# Binding an LptE family protein with a helical minibinder

The target is an LptE family protein from Prosthecochloris.

Target sequence: MNRLAALPIMLCMLMLMQGCYSFHGGSVPAHITTVAVPLFEDRTGAGVSQLTVDFTEQLIRHIEARSRLQVGPNRDRTDAVVEAEMTSFTDESSQLSSETERALTNRITIVVHARFLDNTTRKPLFPRTSFTGFADYASGDFPGQQKAIDAAVDQITEDLFNRMISIW

Starting binder sequence: RQEAIQRLQRSYRREYRRILREAQRQLRRNGGGRSRRQRRQQYRQLEQQLRQLNQEYERRLQQILAAA

Here is the predicted structure of the unmutated complex.
């Protein structure tokens, strides 16, 4: 009869151990080995749809280089899918000229919304979440503008990838 | 059978990345004189290429699963 009180305590201890291992892992759940990465959508209305190709290619590069996930076709054939859309692209002055006529800067700001879905359980691994990247460049510096865009894309893909592998 | 599926998956990943990198080159952010209409056509062509890739993967997968 003394053993009946130990069962709830052992179940509680097992629950704690499961949570501890899960938190320490910081990785995608073990049942997920394949992920679909459809082409990012452009919802900005800013005429920058070509950036969706850059986003998609860079995210795939991170996944294949820095994780055990393998990119596969369409969501019905993979364990998970990441769905992403570029929702904002702006290029605005970030620093006004002083009365000394100093050069102005512009800021590229890009916002992506993405969600990560588990196809095997039909539940989100993370819900629709925003990812923002930005960089400054000297006004009128077209090579600098491209570098700022690239930097914003790099920031977003790094953050999105890190969010995917920290789901657990 | 499992080896065939793994080879198919590697082939898919390689081709998907190739299509994306080629599209990056064609759509260059500072590519100059391409019209908005030309960029939209290239983007639609990319979408069609990706659809064809996914269809071919599905066809080959079904062949592997059906092999006795």
């Amino acid at each position: 009869m003394n053993r009946l009180a130990a069962l709830p305590i052992m179940l509680c201890m097992l629950m704690l151990m499961q949570g501890c291992y899960s938190f320490h892992g910081g990785s995608v759940p073990a049942h997920i080995t394949t992920v679909a990465v459809p082409l990012f959508e452009d919802r900005t209305g800013a005429g920058v749809s070509q950036l969706t190709v850059d986003f998609t290619e860079q995210l795939i590069r991170h996944i294949e280089a820095r994780s055990r996930l393998q990119v596969g076709p369409n969501r019905d054939r993979t364990d998970a899918v990441v769905e992403a859309e570029m929702t904002s692209f702006t290029d605005e002055s970030s620093q006004l000229s002083s009365e000394t006529e100093r050069a102005l800067t512009n800021r590229i700001t890009i916002v992506v919304h993405a969600r990560f879905l588990d196809n095997t359980t039909r539940k989100p691994l993370f819900p629709r979440t925003s990812f923002t990247g930005f960089a400054d460049y000297a006004s009128g510096d077209f090579p600098g503008q491209q570098k700022a865009i690239d930097a914003a894309v790099d920031q977003i893909t790094e953050d999105l990838f890190n969010r995917m592998i920290s789901i657990w | 059978r499992q080896e065939a599926i793994q080879r198919l998956q590697r082939s898919y990943r390689r081709e998907y990345r190739r299509i994306l990198r080629e599209a990056q080159r064609q759509l260059r952010r500072n590519g100059g004189g391409r019209s908005r209409r030309q960029r939209r056509q290239q983007y639609r062509q990319l979408e069609q290429q990706l659809r064809q890739l996914n269809q071919e993967y599905e066809r080959r997968l079904q062949q592997i699963l059906a092999a006795a």

Every structure and binding effect described here is predicted by computation, not measured.

## Along the binder's two helices

Binder Tyr16 hydrogen-bonds to the target's Val37 backbone and rests against Ile60 and Val71. Binder Tyr57 meets target Pro73, while the binder's Ala23 and Asn54 make only faint contact. Would Tyr16 to Leu, Ala23 to Leu, Asn54 to Asp and Tyr57 to Gln together be expected to raise or lower binding?

Lower it greatly, most likely, so the starting design remains the baseline. No reliable bound structure emerges, leaving it unclear which mutation is responsible.

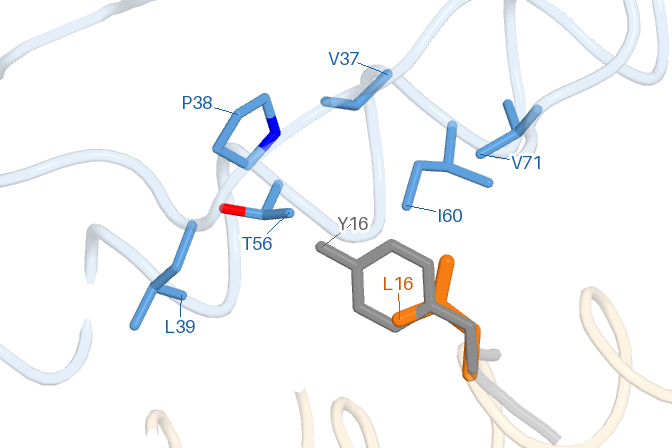
Binder Tyr16 to Leu, with the old side chain gray, the new one orange, and target residues including Val37, Ile60 and Val71 blue. Here and below, any dashes link polar atoms that lie close in one sampled model; a bond that most other predictions lack is treated as absent in the text.

Binder Leu20 lies against target Thr56 and Glu57, and binder Glu58 forms a salt bridge with target Arg77. Would Leu20 to Ile and Glu58 to Asp, plus Arg29 to Asn and Asn30 to Ser outside the interface, tighten or loosen the grip?

Loosen it, by prediction. Asp58 keeps the salt bridge, but Ile20 loses target Thr56. Isoleucine's branching near the backbone may fit less well, though this variant does not isolate it.

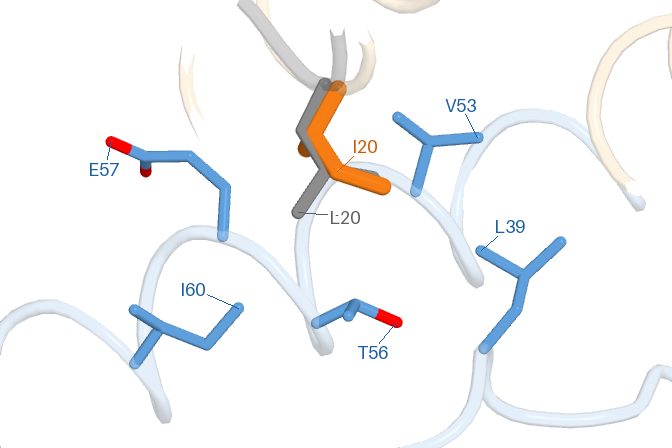
Leu20 to Ile, beside target Thr56 and Glu57.

Binder Arg17 pairs with target Glu57 and Glu64 and lies against Ile60 and the like-charged Arg61. Does Arg17 to His hurt binding when combined with Glu58 to Tyr, which replaces the partner of target Arg77?

Yes, it hurts predicted binding. His17 touches target Ile60 and hydrogen-bonds to Glu64, while Tyr58 hydrogen-bonds to target Asn74 and the Pro73 backbone. These contacts probably cannot repay the salt bridges lost at both positions.

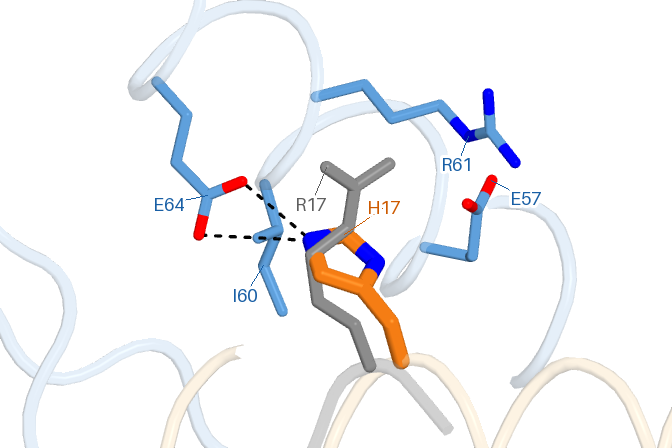
Arg17 to His, among target Glu57, Ile60, Arg61 and Glu64.

## The first helix against the target's helix

Binder Gln24 touches target Val53 and hydrogen-bonds to Asp54. Will the target be bound less tightly after Gln24 to Met?

Yes, less tightly, the prediction says. Met24 lies against target Val53, Asp54 and Glu57 without the hydrogen bond, suggesting that this acidic patch prefers a polar partner.

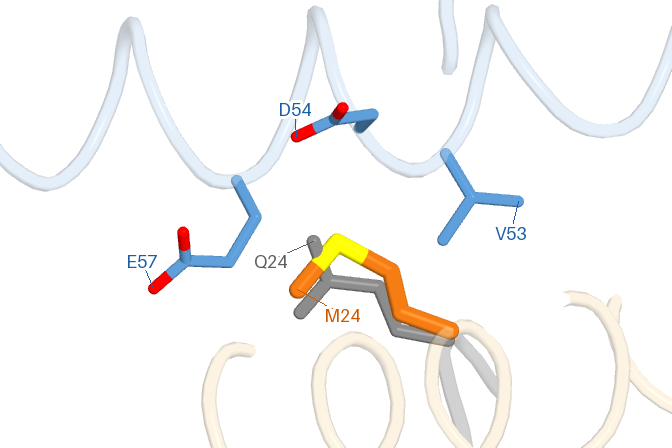
Gln24 to Met, near target Val53, Asp54 and Glu57.

Binder Leu27 rests on target Gln50. Relative to the baseline, would Leu27 to Phe be expected to raise or lower binding?

Raise it, most likely, and this variant becomes the baseline. Phe27 still meets target Gln50, perhaps covering it better with a broad, flat ring. A salt bridge also appears between binder Arg28 and target Asp150.

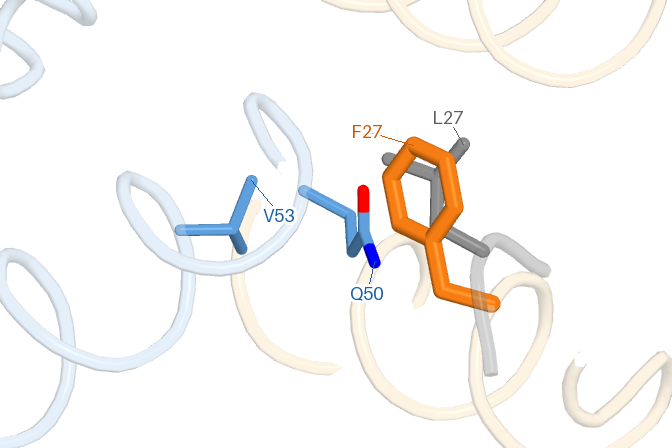
Leu27 to Phe, beside target Gln50 and Val53.

Binder Tyr16 now hydrogen-bonds to the target backbone at Val37 and Leu39 while touching Ile60 and Val71. Would Tyr16 to Trp tighten or loosen the grip?

Loosen it sharply, in the model. Trp16 loses these hydrogen bonds and only grazes target Val37 and Ile60. Its double ring is probably too bulky to settle here.

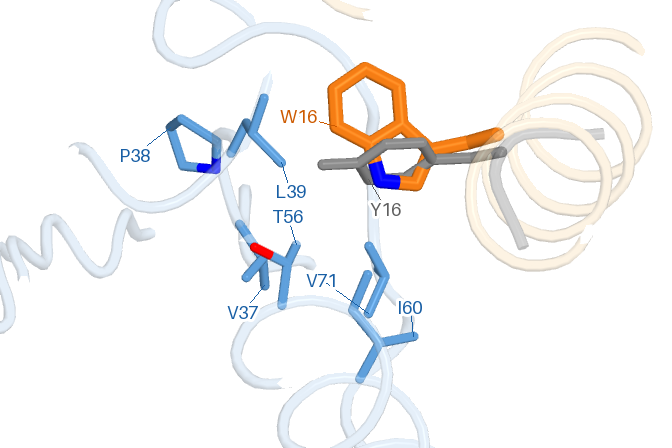
Tyr16 to Trp, with target Val37, Leu39, Ile60 and Val71.

Binder Arg21 forms a salt bridge with target Glu57, and binder Gln24 hydrogen-bonds to target Asp54. Does combining Arg21 to His with Gln24 to Gly hurt binding?

Yes, it is expected to. His21 makes a hydrogen bond in place of the salt bridge, Gly24 merely brushes target Val53, and binder Arg28 loses target Asp150. Losing glutamine's hydrogen bond may again matter, and glycine tends to destabilize helices, but the two mutations are not separated here.

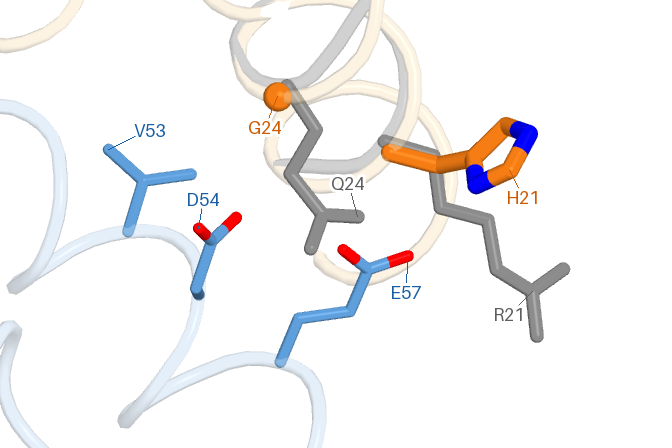
Gln24 to Gly and Arg21 to His, facing target Val53, Asp54 and Glu57.

## Around the target's loops

Binder Tyr43 touches target Leu39 and Ser49 and hydrogen-bonds to Thr52, whereas binder Gln9 has no lasting contact. Will the target be bound less tightly after Gln9 to Asn and Tyr43 to Val?

No, more tightly by prediction, and both mutations join the baseline. Val43 keeps only target Ser49, and Asn9 stays free. Binder Arg36 and Arg39 gain hydrogen bonds to the target backbone at Gly45 and Gly47, respectively, so the smaller valine may let the second helix approach this loop.

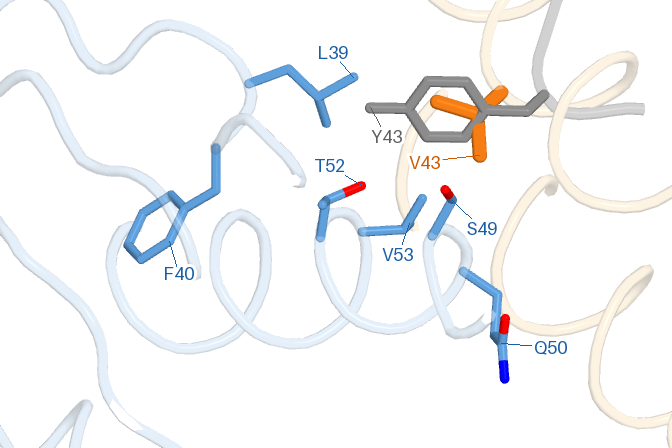
Tyr43 to Val, near target Leu39, Ser49 and Thr52.

Binder Arg13 hydrogen-bonds to target Gln70 and lies along Val71. Would Arg13 to Met be expected to raise or lower binding?

Lower it, most likely. Met13 touches target Val71 and Gly72 with no hydrogen bond. Packing also lapses elsewhere, including binder Tyr16 against target Val71, so the cost may come from a wider shift in fit.

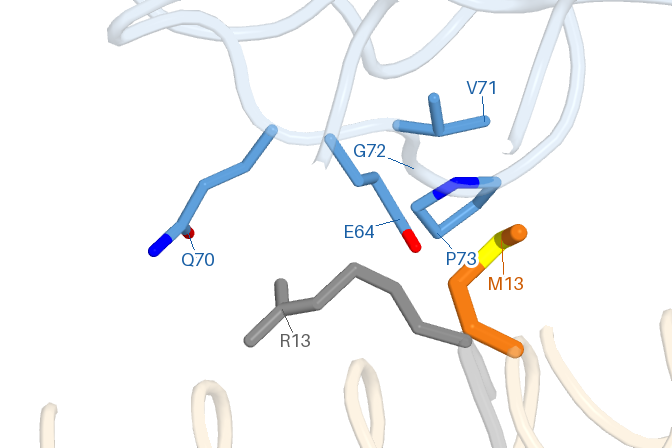
Arg13 to Met, beside target Gln70, Val71 and Gly72.

Binder Leu46 contacts target Leu39, which binder Leu50 only skims. Binder Leu61 meets target Arg77, and binder Gln6 has no stable partner. Would Gln6 to Arg, Leu46 to Val, Leu50 to Ile and Leu61 to Phe tighten or loosen the grip?

Tighten it, as modelled, and all four carry forward. Ile50 takes over target Leu39, Val46 grazes target Val53, Phe61 lies against target Arg77, and Arg6 stays free. Better nonpolar packing is plausible, and aromatic rings suit arginine, but no single mutation can be credited.

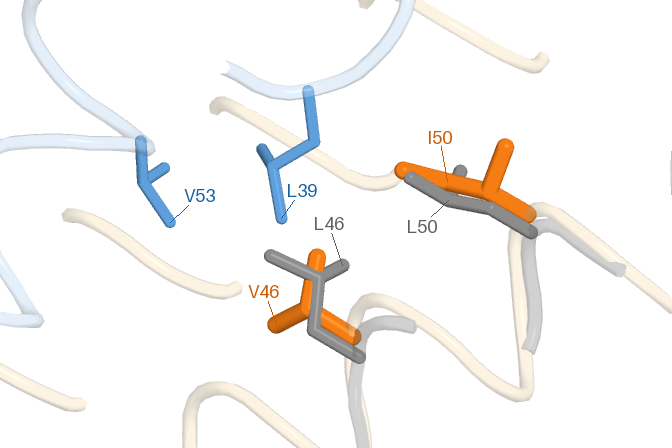
Leu46 to Val and Leu50 to Ile, with target Leu39 and Val53.

Binder Arg13 still holds target Gln70 and Val71. Does Arg13 to Gly hurt binding?

No, predicted binding is essentially unchanged, and the baseline stays. Gly13 hardly reaches the target, but the binder's Arg6 and Asn9 pick up target Gln70, and binder Tyr12 picks up target Val71. These neighbors may compensate, using room that methionine would fill.

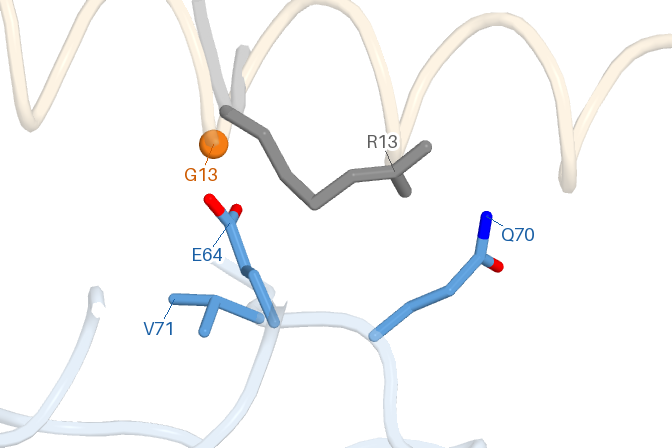
Arg13 to Gly, near target Glu64, Gln70 and Val71.

Binder Tyr12 covers target Gly72 and Pro73, and binder Arg39 hydrogen-bonds to target Gln50 and the Gly47 backbone. Binder Arg40 brushes target Ser49, and binder Glu58 pairs with target Arg77. Will the target be bound less tightly after Tyr12 to His, Arg39 to Tyr, Arg40 to Lys and Glu58 to Gln?

Yes, less tightly, as computed. His12 keeps only target Pro73, Tyr39 touches target Gln50 but loses the hydrogen bonds, Lys40 changes little, and Gln58 gives up the salt bridge. The lost polar contacts are a likely cause, though their shares are unknown.

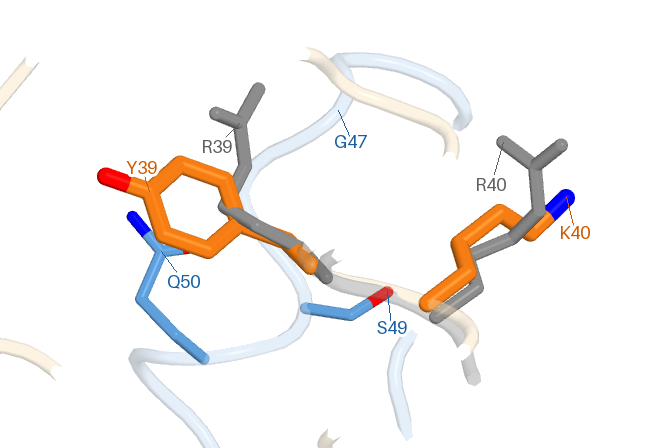
Arg39 to Tyr and Arg40 to Lys, beside target Gly47, Ser49 and Gln50.

## The early and middle turns of the first helix

Binder Tyr16 still bonds to the target's Val37 backbone and touches Ile60 and Val71. Would Tyr16 to Leu alone be expected to raise or lower binding?

Neither; it would likely leave binding unchanged, and it is not adopted. Leu16 retains only target Ile60. In this baseline, a nonpolar side chain that fits seems sufficient without the hydrogen bond.

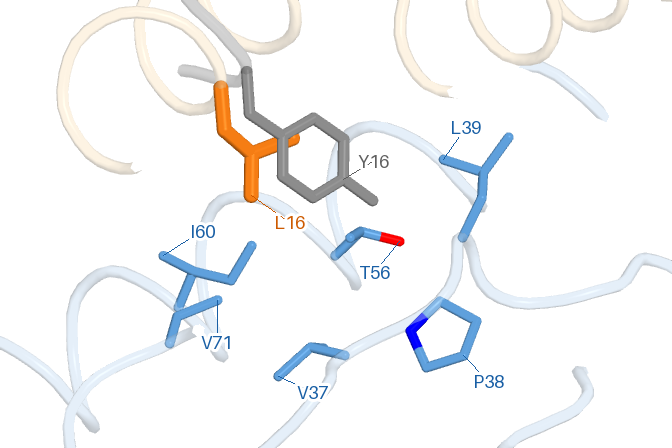
Tyr16 to Leu, among target Val37, Ile60 and Val71.

Binder Arg13 bonds to target Gln70, while binder Arg21 pairs with target Glu57 close to the positive Arg61. Would Arg13 to Gly with Arg21 to Leu tighten or loosen the grip?

Neither, the model suggests, so the baseline holds. Neighbors again fill in around Gly13. Leu21 touches target Glu57 without a salt bridge, and binder Arg17 loses its bridge to target Glu64. Reduced repulsion from target Arg61 may offset these losses.

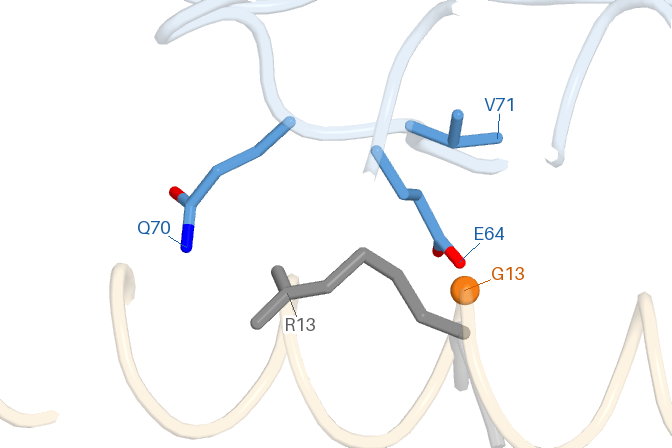
Arg13 to Gly, with target Glu64, Gln70 and Val71.

Binder Arg10 has no lasting contact, while Tyr16 sits among target Val37, Ile60 and Val71. Does Arg10 to Ala with Tyr16 to Leu hurt binding?

No, computed binding is about the same, and neither mutation is kept. Leu16 again rests on target Ile60, apparently an adequate substitute, and Ala10 stays clear of the target.

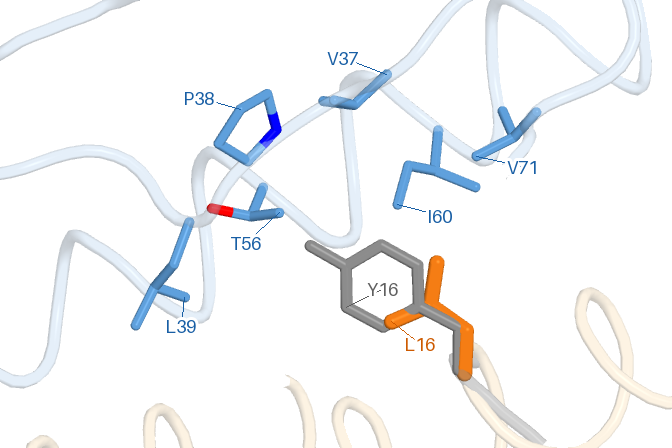
Tyr16 to Leu, near target Val37, Leu39, Ile60 and Val71.

Binder Arg7 also lacks a regular partner. Will the target be bound less tightly after Arg7 to Ala?

No, about equally tightly by prediction, and the baseline stands. Ala7 makes no lasting contact either, probably because this position lies outside the interface.

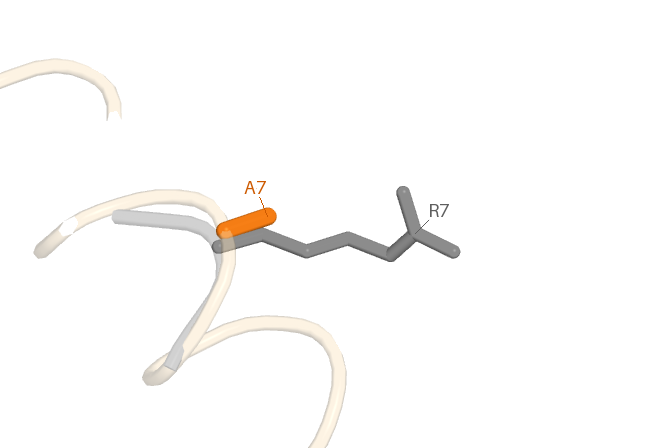
Arg7 to Ala, with no target residue close enough to draw.

## The whole interface

The best design carries Gln6 to Arg, Gln9 to Asn, Leu27 to Phe, Tyr43 to Val, Leu46 to Val, Leu50 to Ile and Leu61 to Phe. It is predicted to bind far better than the start, with a confidently modelled interface.

Final binder sequence: RQEAIRRLNRSYRREYRRILREAQRQFRRNGGGRSRRQRRQQVRQVEQQIRQLNQEYERRFQQILAAA

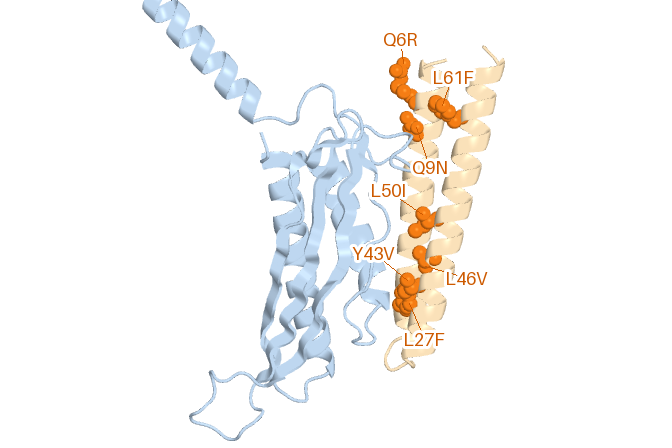
The final complex, with the target pale blue, the binder pale orange and side chains that differ from the start as orange spheres.

On the binder's first helix, the predictions favor Arg17 and Gln24 facing the target's acidic Asp54, Glu57 and Glu64. They also favor packing from Leu20 on target Thr56, Phe27 on target Gln50, and Tyr12 on target Pro73. Binder position 16 accepts tyrosine or leucine, while 13 tolerates glycine, alone or with leucine at 21.

On the second helix, where the evidence comes from combined mutations, they favor small valines at 43 and 46, Ile50 against target Leu39, Arg39 bonding to the target's Gly47 loop, and acidic Glu58 with aromatic Phe61 at target Arg77.

The predictions argue against bulky tryptophan at 16, methionine at 13 or 24, and combinations that strip the charged side chains from binder positions 17, 39 and 58.